Researcher: The target is the Pathogenicity locus protein, possibly a single domain of it: MAFSELEKEQLLQLKYVGDKIIERLQQMELDSFEKLRNSNLDEILNKGALLTGSSCWKNSHQAKTAIQNILAWVNQS

The starting antibody Fv has its heavy (HC) and light (LC) chains each numbered sequentially: VH: QVQLVQSGAEVKKPGASVKVSCKASGYTLLRFAMNWVRQAPGQGLEWMGNIYPGFDDTNYNEKFKNRVTMTRDTSTSTVYMELSSLRSEDTAVYYCARDSHTGFAYWGQGTLVTVSS VL: DIVMTQSPDSLAVSLGERATINCKSSQSLYDELSDITYLTWYQQKPGQPPKLLIYWASNRESGVPDRFSGSGSGTDFTLTISSLQAEDVAVYYCQNDNVDPSTFGGGTKVEIK

Predicted structure:
């Protein structure tokens, strides 16, 4: 399963959210707003570190900010 | 329609503090960062920092880190910037500006703070 | 901190002629995670807050006339007004919006010659 075109379009409007962030979320199977609402910042950053085999994702200011923006978006209606 | 309405002009003496408010409407305060930018008379723009109201997280320009505090009140959809130990060089117009993917797309009208002895 | 250097400090251009403003950053404004260059241009008229014109180096904000265009990459950027109008008299700022602290260029004042 993958983000719908509408979901992707909404996320791409957020600061630091580009195609690479979207791709990483889908690789983590966090590929819908419902799945994102059931997760949290630390869980997503840790999954990213495991996926890439590197802590660089987890320690990136831009990656952290992108995920915070995504979570702020999906958790507000 | 997104609107940012700031508190009125202030005149302060050196050593005092000022607290400027920025009331947001037309969007969900918790979804976007709010930035503070100041502009001294005849000068350029200077970023002071931001607050992420959804996470109550702040990032301050090192230049102001020990004198600036940014806070939010979600019940009134308002963010605040407080600058302490004022000096004459702090005389400026202070703007709040909402973040977006394109940059600072929405700005308050500005608040003139005059620091004079 | 990323230093943003604008040139010229002021520019006088005849109505209908091209105005060109340059901005140089001390470091790249490209973010690999988003694949976006976070260089923003603002217009500011006296007594008004800045108005966003160009984002991501080359994209026009909604409602900005076609005569405004941005170009450049990496560290070298240009704002072009293809046919200057009377209402374009203002100060223009470039901004680093990639790395904290966000920083602005010193501004370029555009006037009618």
């Amino acid at each position: 399963m993958a983000f719908s075109e509408l979901e992707k379009e909404q996320l791409l409007q957020l600061k630091y959210v580009g195609d690479k962030i979207i791709e990483r979320l889908q690789q983590m199977e966090l590929d819908s707003f419902e799945k994102l609402r059931n997760s949290n910042l630390d869980e997503i950053l840790n999954k990213g570190a495991l996926l890439t085999g590197s802590s660089c994702w987890k320690n990136s200011h831009q990656a952290k900010t992108a995920i915070q923006n995504i979570l702020a978006w999906v958790n507000q209606s | 329609q997104v609107q940012l309405v700031q508190s009125g002009a202030e005149v302060k003496k050196p050593g005092a503090s000022v607290k400027v408010s920025c009331k947001a409407s037309g969007y969900t305060l918790l979804r976007f960062a709010m930035n503070w930018v100041r502009q001294a008379p005849g000068q350029g723009l200077e970023w002071m920092g931001n607050i992420y109201p959804g996470f109550d997280d702040t990032n301050y320009n090192e230049k102001f880190k020990n004198r600036v505090t940014m806070t939010r009140d979600t019940s009134t959809s308002t963010v605040y910037m407080e600058l302490s130990s004022l000096r004459s060089e702090d005389t400026a117009v202070y703007y709040c500006a909402r973040d977006s993917h394109t940059g600072f797309a929405y700005w308050g009208q500005g608040t003139l703070v005059t620091v004079s002895s | 901190d990323i230093v943003m250097t604008q040139s010229p400090d002021s520019l006088a251009v005849s109505l209908g002629e091209r105005a060109t403003i340059n901005c140089k950053s001390s470091q790249s404004l490209y973010d690999e995670l988003s694949d976006i260059t976070y260089l923003t241009w603002y217009q500011q008229k006296p007594g008004q807050p800045p108005k966003l014109l160009i984002y991501w180096a080359s994209n026009r904000e909604s409602g900005v006339p076609d005569r405004f265009s941005g170009s450049g990459s990496g560290t070298d950027f240009t704002l072009t007004i293809s046919s200057l109008q009377a209402e374009d008299v203002a100060v223009y700022y470039c901004q680093n919006d990639n790395v904290d602290p966000s920083t602005f260029g010193g501004g370029t004042k555009v006037e009618i010659k």

Modeller: Every structure and change in binding here is predicted rather than measured.

Researcher: Does the first step, LC N98H, help or hurt?

Modeller: Neither, by prediction. In CDR-L3, the backbone of Asn98 hydrogen-bonds to target Tyr16 and Gln62. Histidine gives up the Tyr16 bond but adds packing and another bond with Gln62, apparently an even trade. The starting design remains the current lead.

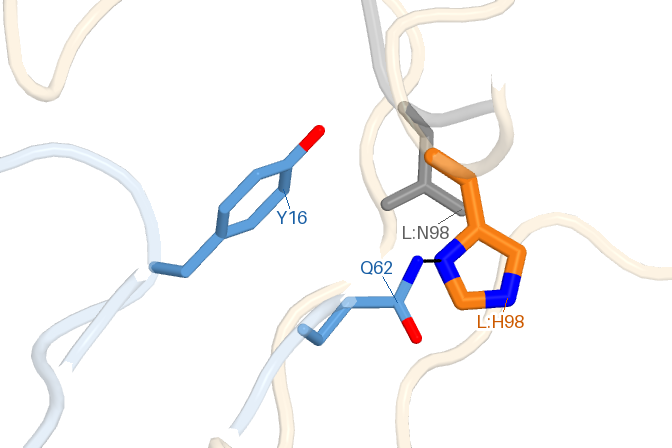
LC N98H beside target Tyr16 and Gln62, with the old side chain gray, the new one orange and target residues blue. In every panel, a dashed line is a polar contact in that particular model; the discussion ignores those that don't recur across predictions.

Researcher: What is the expected outcome of HC S100L?

Modeller: Binding is predicted to stay about the same. Ser100 in CDR-H3 only grazes target Lys15, and leucine finds no lasting partner. The light chain adds contacts with target Lys15 and Tyr16 to no evident benefit, so the mutation is dropped.

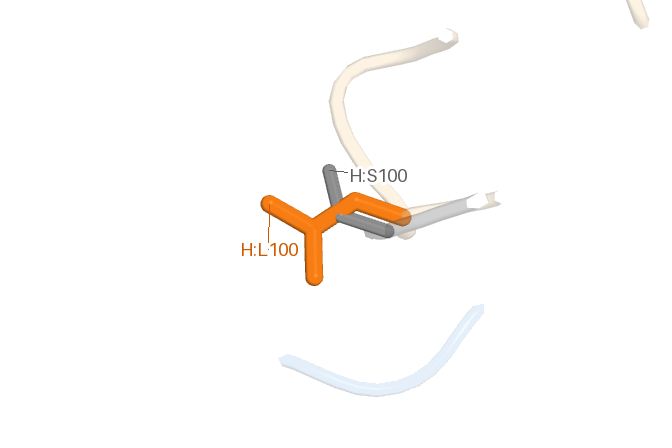
HC S100L, with no target residue near enough to draw.

Researcher: Does HC R31L leave affinity intact?

Modeller: Yes, predicted affinity holds. Arg31 in CDR-H1 lies against target Trp73 and Gln76 and hydrogen-bonds to their backbone. Leucine keeps the packing without the bonds, suggesting they add little, while LC Tyr38 gains contact with target Lys15. The current lead stands.

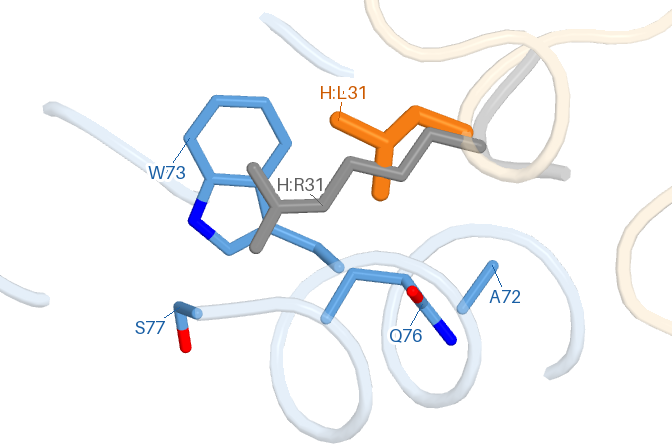
HC R31L near target Trp73 and Gln76.

Researcher: Does HC R31K compromise recognition of the target?

Modeller: No, modelled recognition is essentially unaffected. Lysine preserves the charge and, like leucine, keeps the packing but loses the backbone bonds. Neither the charge nor those bonds seem essential, but with nothing gained, arginine stays.

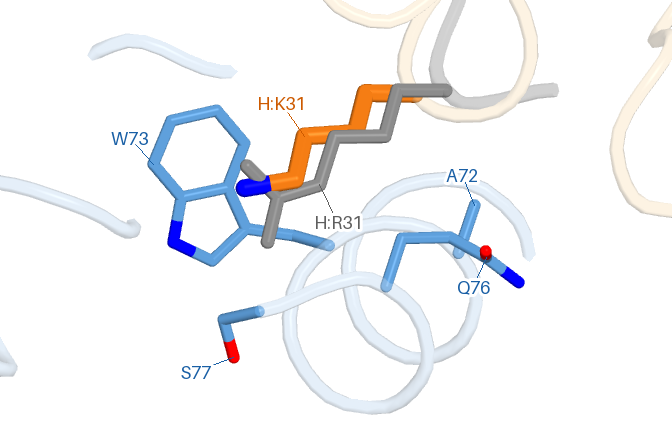
HC R31K near target Trp73 and Gln76.

Researcher: Tell me whether HC F55Y with LC Y38I affects binding.

Modeller: It seems to: predicted binding weakens, and neither is kept. In the current lead, Phe55 in CDR-H2 rests on target Gln68, while Tyr38 in CDR-L1 packs against target Tyr16 and bonds to its backbone. Isoleucine's side chain cannot make that bond, a possible cause. However, the mutant cannot be placed reliably on the target, and the two effects cannot be separated.

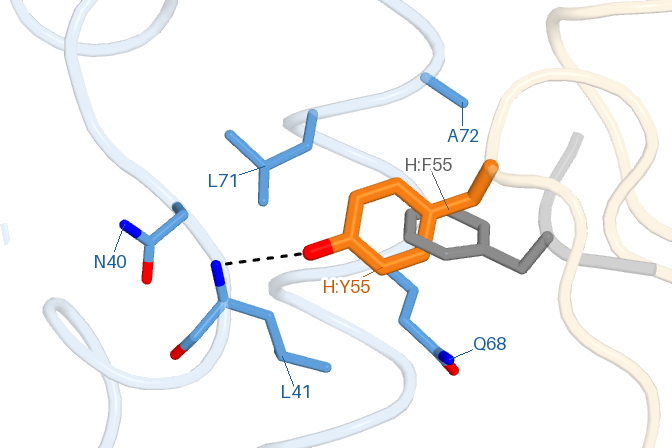
HC F55Y with target residues including Gln68, Leu71 and Ala72.

Researcher: Does LC E32Q help or hurt?

Modeller: Neither, in the prediction. This CDR-L1 residue bonds to target Lys20 through its own backbone, which glutamine does just as glutamate does. The current lead keeps Glu32.

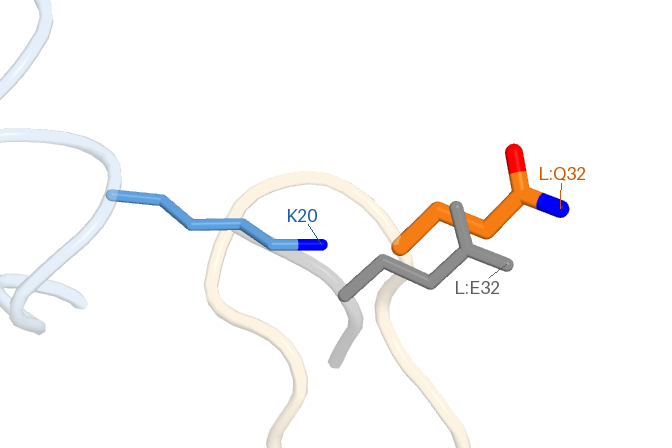
LC E32Q beside target Lys20.

Researcher: What outcome is expected from HC S100D?

Modeller: Binding is predicted to improve, making this the current lead. Serine brushes target Lys15, while aspartate has no stable contact. Its neighbour HC His101, however, moves its hydrogen bond from the backbone of target Gln13 to that of Lys15, and swaps packing on Gln13 for Lys15 and Asn69. HC Leu30 leaves target Gln76. The gain may be indirect, from a reseated loop or negative charge near the target lysine.

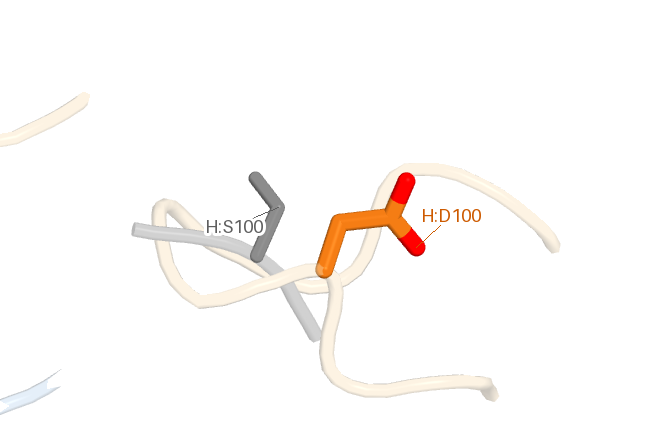
HC S100D, with no target residue close enough to show.

Researcher: Do HC F55K and HC H101N together leave affinity intact?

Modeller: No, predicted affinity drops, so both are discarded. Phe55 covers Gln68, Leu71 and Ala72 on a target helix, a largely nonpolar patch that lysine fails to hold. In CDR-H3, asparagine touches target Gln13, Leu14 and Lys15, but lacks histidine's Lys15 backbone bond and Asn69 contact. Either mutation could be responsible.

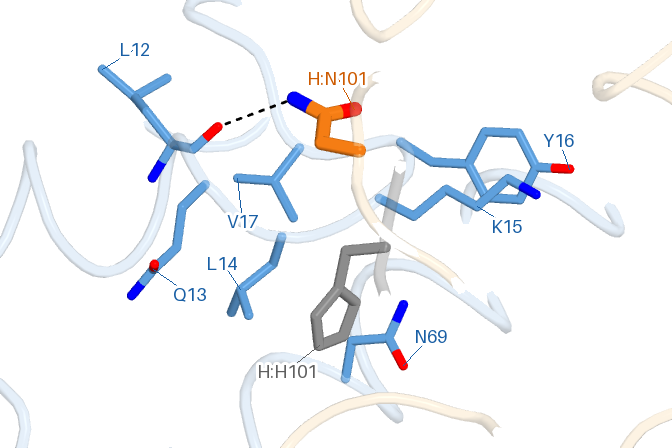
HC H101N near target Gln13, Leu14, Lys15 and Asn69.

Researcher: Does HC H101I alone compromise recognition?

Modeller: Yes, predicted recognition suffers badly. Isoleucine lies along target Gln13 to Lys15, but its hydrocarbon side chain cannot bond to the Lys15 backbone, and the Asn69 contact disappears. HC Leu30 regaining target Gln76 does not compensate. Histidine stays, and its shape and polarity seem to matter more than packing alone.

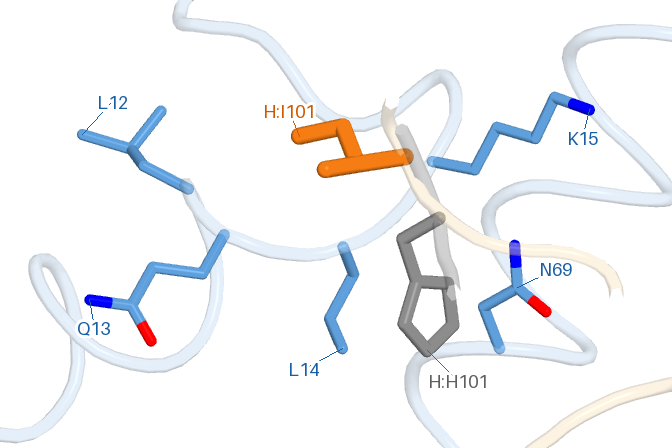
HC H101I near target Gln13, Leu14, Lys15 and Asn69.

Researcher: Tell me whether HC F55I with HC H101R changes binding.

Modeller: It appears to: modelled binding weakens, and the current lead stands. Ile55 keeps target Gln68 and Leu71 but loses Ala72. Arginine can donate hydrogen bonds, yet it too misses the target's Lys15 backbone and Asn69. Elsewhere, HC Arg31 loses its bond to target Trp73, while gains include a bond from HC Asn59 to target Lys64.

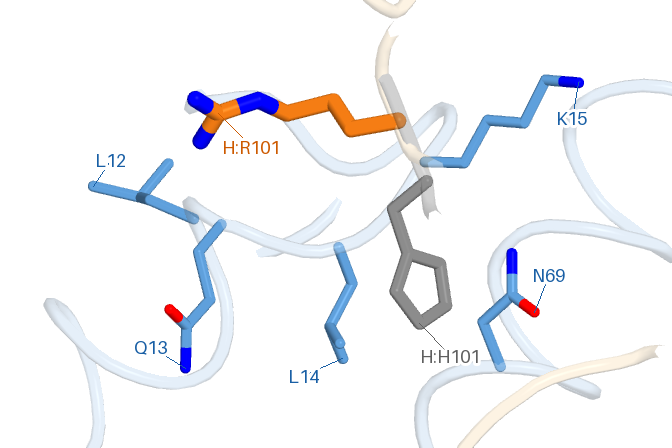
HC H101R near target Gln13, Leu14, Lys15 and Asn69.

Researcher: Does HC F55I by itself help or hurt?

Modeller: Neither, as computed, so Phe55 stays. Isoleucine again covers target Gln68 and Leu71 without Ala72, and HC Tyr52 gains contacts with target Gln68 and Asn69. A smaller hydrophobic residue seems sufficient, which points to H101R as the likely cost in the previous step.

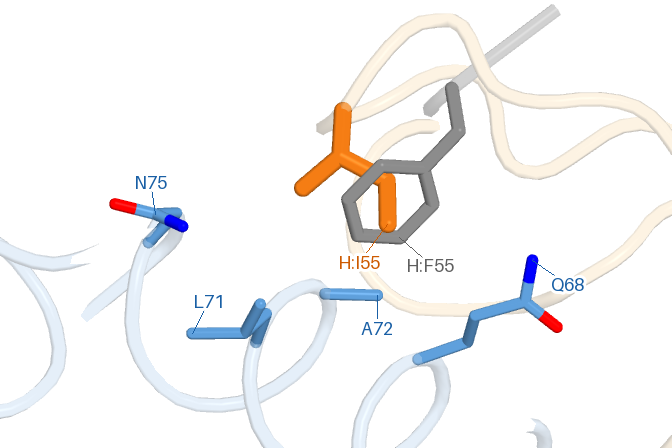
HC F55I near target Gln68, Leu71 and Ala72.

Researcher: What is the expected outcome of LC V99P?

Modeller: Predicted binding improves, and this becomes the current lead. Val99 in CDR-L3 has no persistent contact, whereas proline nestles against target Tyr16, His61, Gln62 and Thr65. Its ring may both fill that space and stiffen the loop. HC Tyr52 also gains packing on target Gln68 and Asn69 and a bond to the latter, although HC Phe55 leaves target Gln68 and LC Asn98 loses its backbone bond to target Gln62.

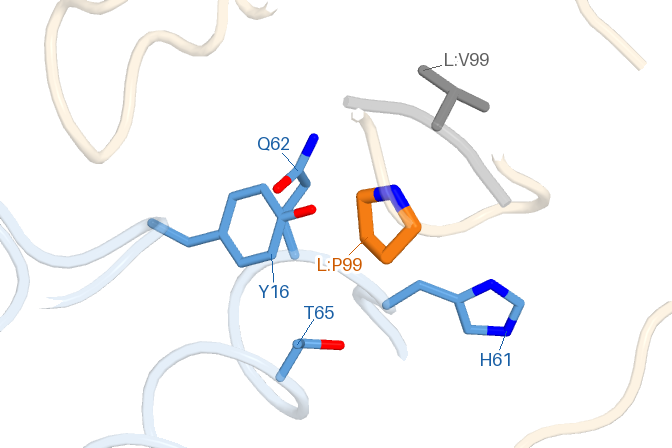
LC V99P among target Tyr16, His61, Gln62 and Thr65, with the old binder laid onto the new pose.

Researcher: Does HC D99M with LC P99G leave affinity intact?

Modeller: No, computed affinity falls, and neither is kept. HC Asp99 in CDR-H3 forms a salt bridge with target Lys15, which neutral methionine merely touches. Glycine replaces proline's packing with a backbone bond to target Tyr16, and HC Tyr52 shifts from target Gln68 and Asn69 to Thr65. Lost charge pairing and lost packing are both plausible causes.

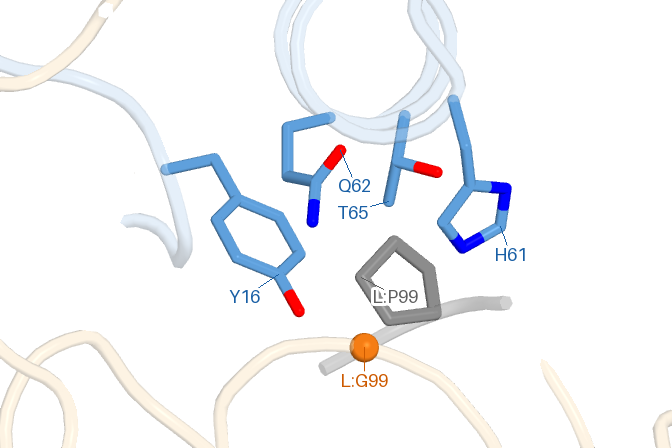
LC P99G among target Tyr16, His61, Gln62 and Thr65.

Researcher: Does HC A33I with LC L33D compromise recognition?

Modeller: No, recognition is predicted to improve, and both join the current lead. In CDR-L1, Leu33 touches target Lys20, Ile21, Gln62 and Ala63. Aspartate retains only Ile21 but forms a salt bridge with target Arg24, suiting that helix's basic side chains. In CDR-H1, Ala33 has no stable contact and isoleucine just skims target Thr65. HC Asp57 also pairs with target Lys64. The new salt bridges may explain the gain, but neither mutation can be credited alone.

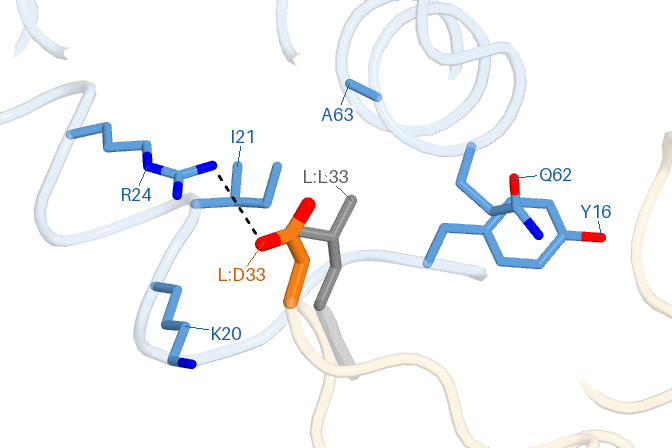
LC L33D near target Lys20, Ile21 and Arg24.

Researcher: Tell me whether HC Y52N affects binding.

Modeller: It seems to: predicted binding weakens, so tyrosine stays. Tyr52 in CDR-H2 spans target Gln68, Asn69 and Ala72 and hydrogen-bonds to Asn69. Asparagine offers only a bond to Gln68, and is probably too small to replace the ring's coverage of the helix.

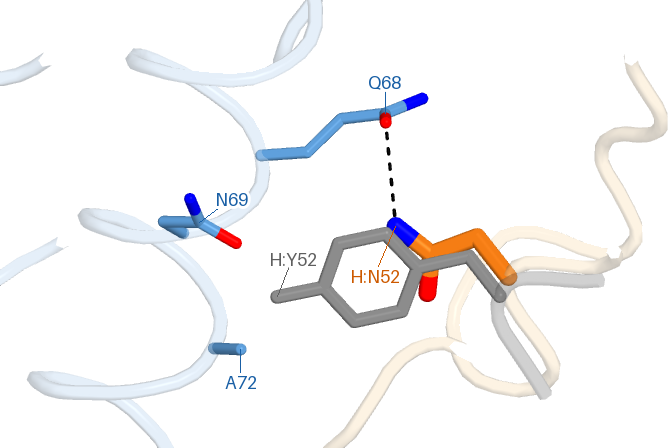
HC Y52N beside target Gln68, Asn69 and Ala72.

Researcher: Does HC T28I with LC N98D help or hurt?

Modeller: It hurts predicted binding, and both are dropped. Thr28 in CDR-H1 now has no lasting contact, and isoleucine scarcely reaches target Gln76. LC Asp98 keeps asparagine's bond to target Gln62, so the direct contacts explain little. Losses elsewhere may outweigh the gains: HC Asn59 leaves target His61, and LC Glu32 loses its salt bridge to target Lys20.

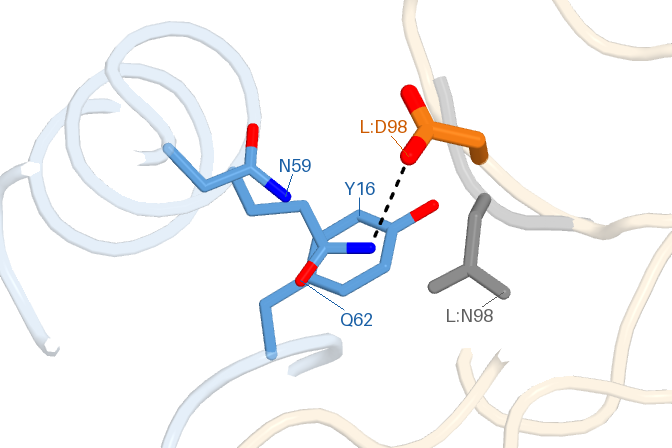
LC N98D near target Tyr16, Asn59 and Gln62.

Researcher: Which design is best overall?

Modeller: The one carrying HC A33I, HC S100D, LC L33D and LC V99P, which is predicted to bind far better than the start and has a confidently modelled interface: VH: QVQLVQSGAEVKKPGASVKVSCKASGYTLLRFIMNWVRQAPGQGLEWMGNIYPGFDDTNYNEKFKNRVTMTRDTSTSTVYMELSSLRSEDTAVYYCARDDHTGFAYWGQGTLVTVSS VL: DIVMTQSPDSLAVSLGERATINCKSSQSLYDEDSDITYLTWYQQKPGQPPKLLIYWASNRESGVPDRFSGSGSGTDFTLTISSLQAEDVAVYYCQNDNPDPSTFGGGTKVEIK

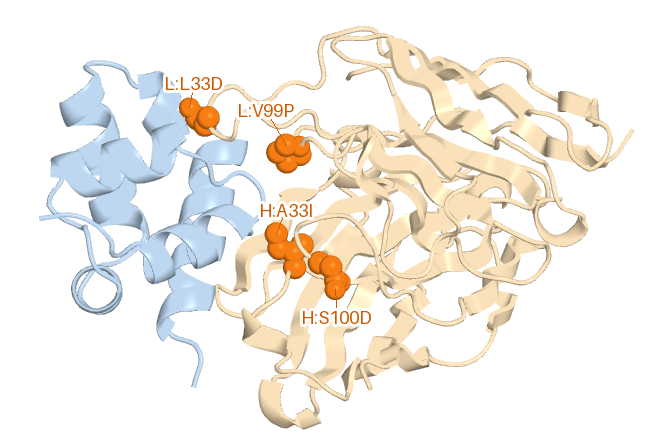
The final complex, with the target pale blue, the binder pale orange and side chains that differ from the start as orange spheres.

Researcher: What does this target want from a binder?

Modeller: The predictions favor acidic residues facing its basic ones: HC Asp99 and LC Asp97 at target Lys15, LC Asp33 at Arg24, HC Asp57 at Lys64 and LC Glu32 at Lys20, though no step isolates these bridges. They also favor aspartate at HC 100, beside a histidine at HC 101 that bonds to the target's Lys15 backbone.

For packing, they favor LC Pro99 and Tyr38 around target Tyr16, with aromatic HC Tyr52 and a hydrophobic HC 55 along the target helix from Gln68 to Ala72. HC 31 appears tolerant. Above all, they argue against replacing HC His101, and also against shrinking HC Tyr52. On the weaker evidence of paired mutations, they discourage lysine at HC 55, aspartate at LC 98, and removing HC Asp99 or LC Tyr38.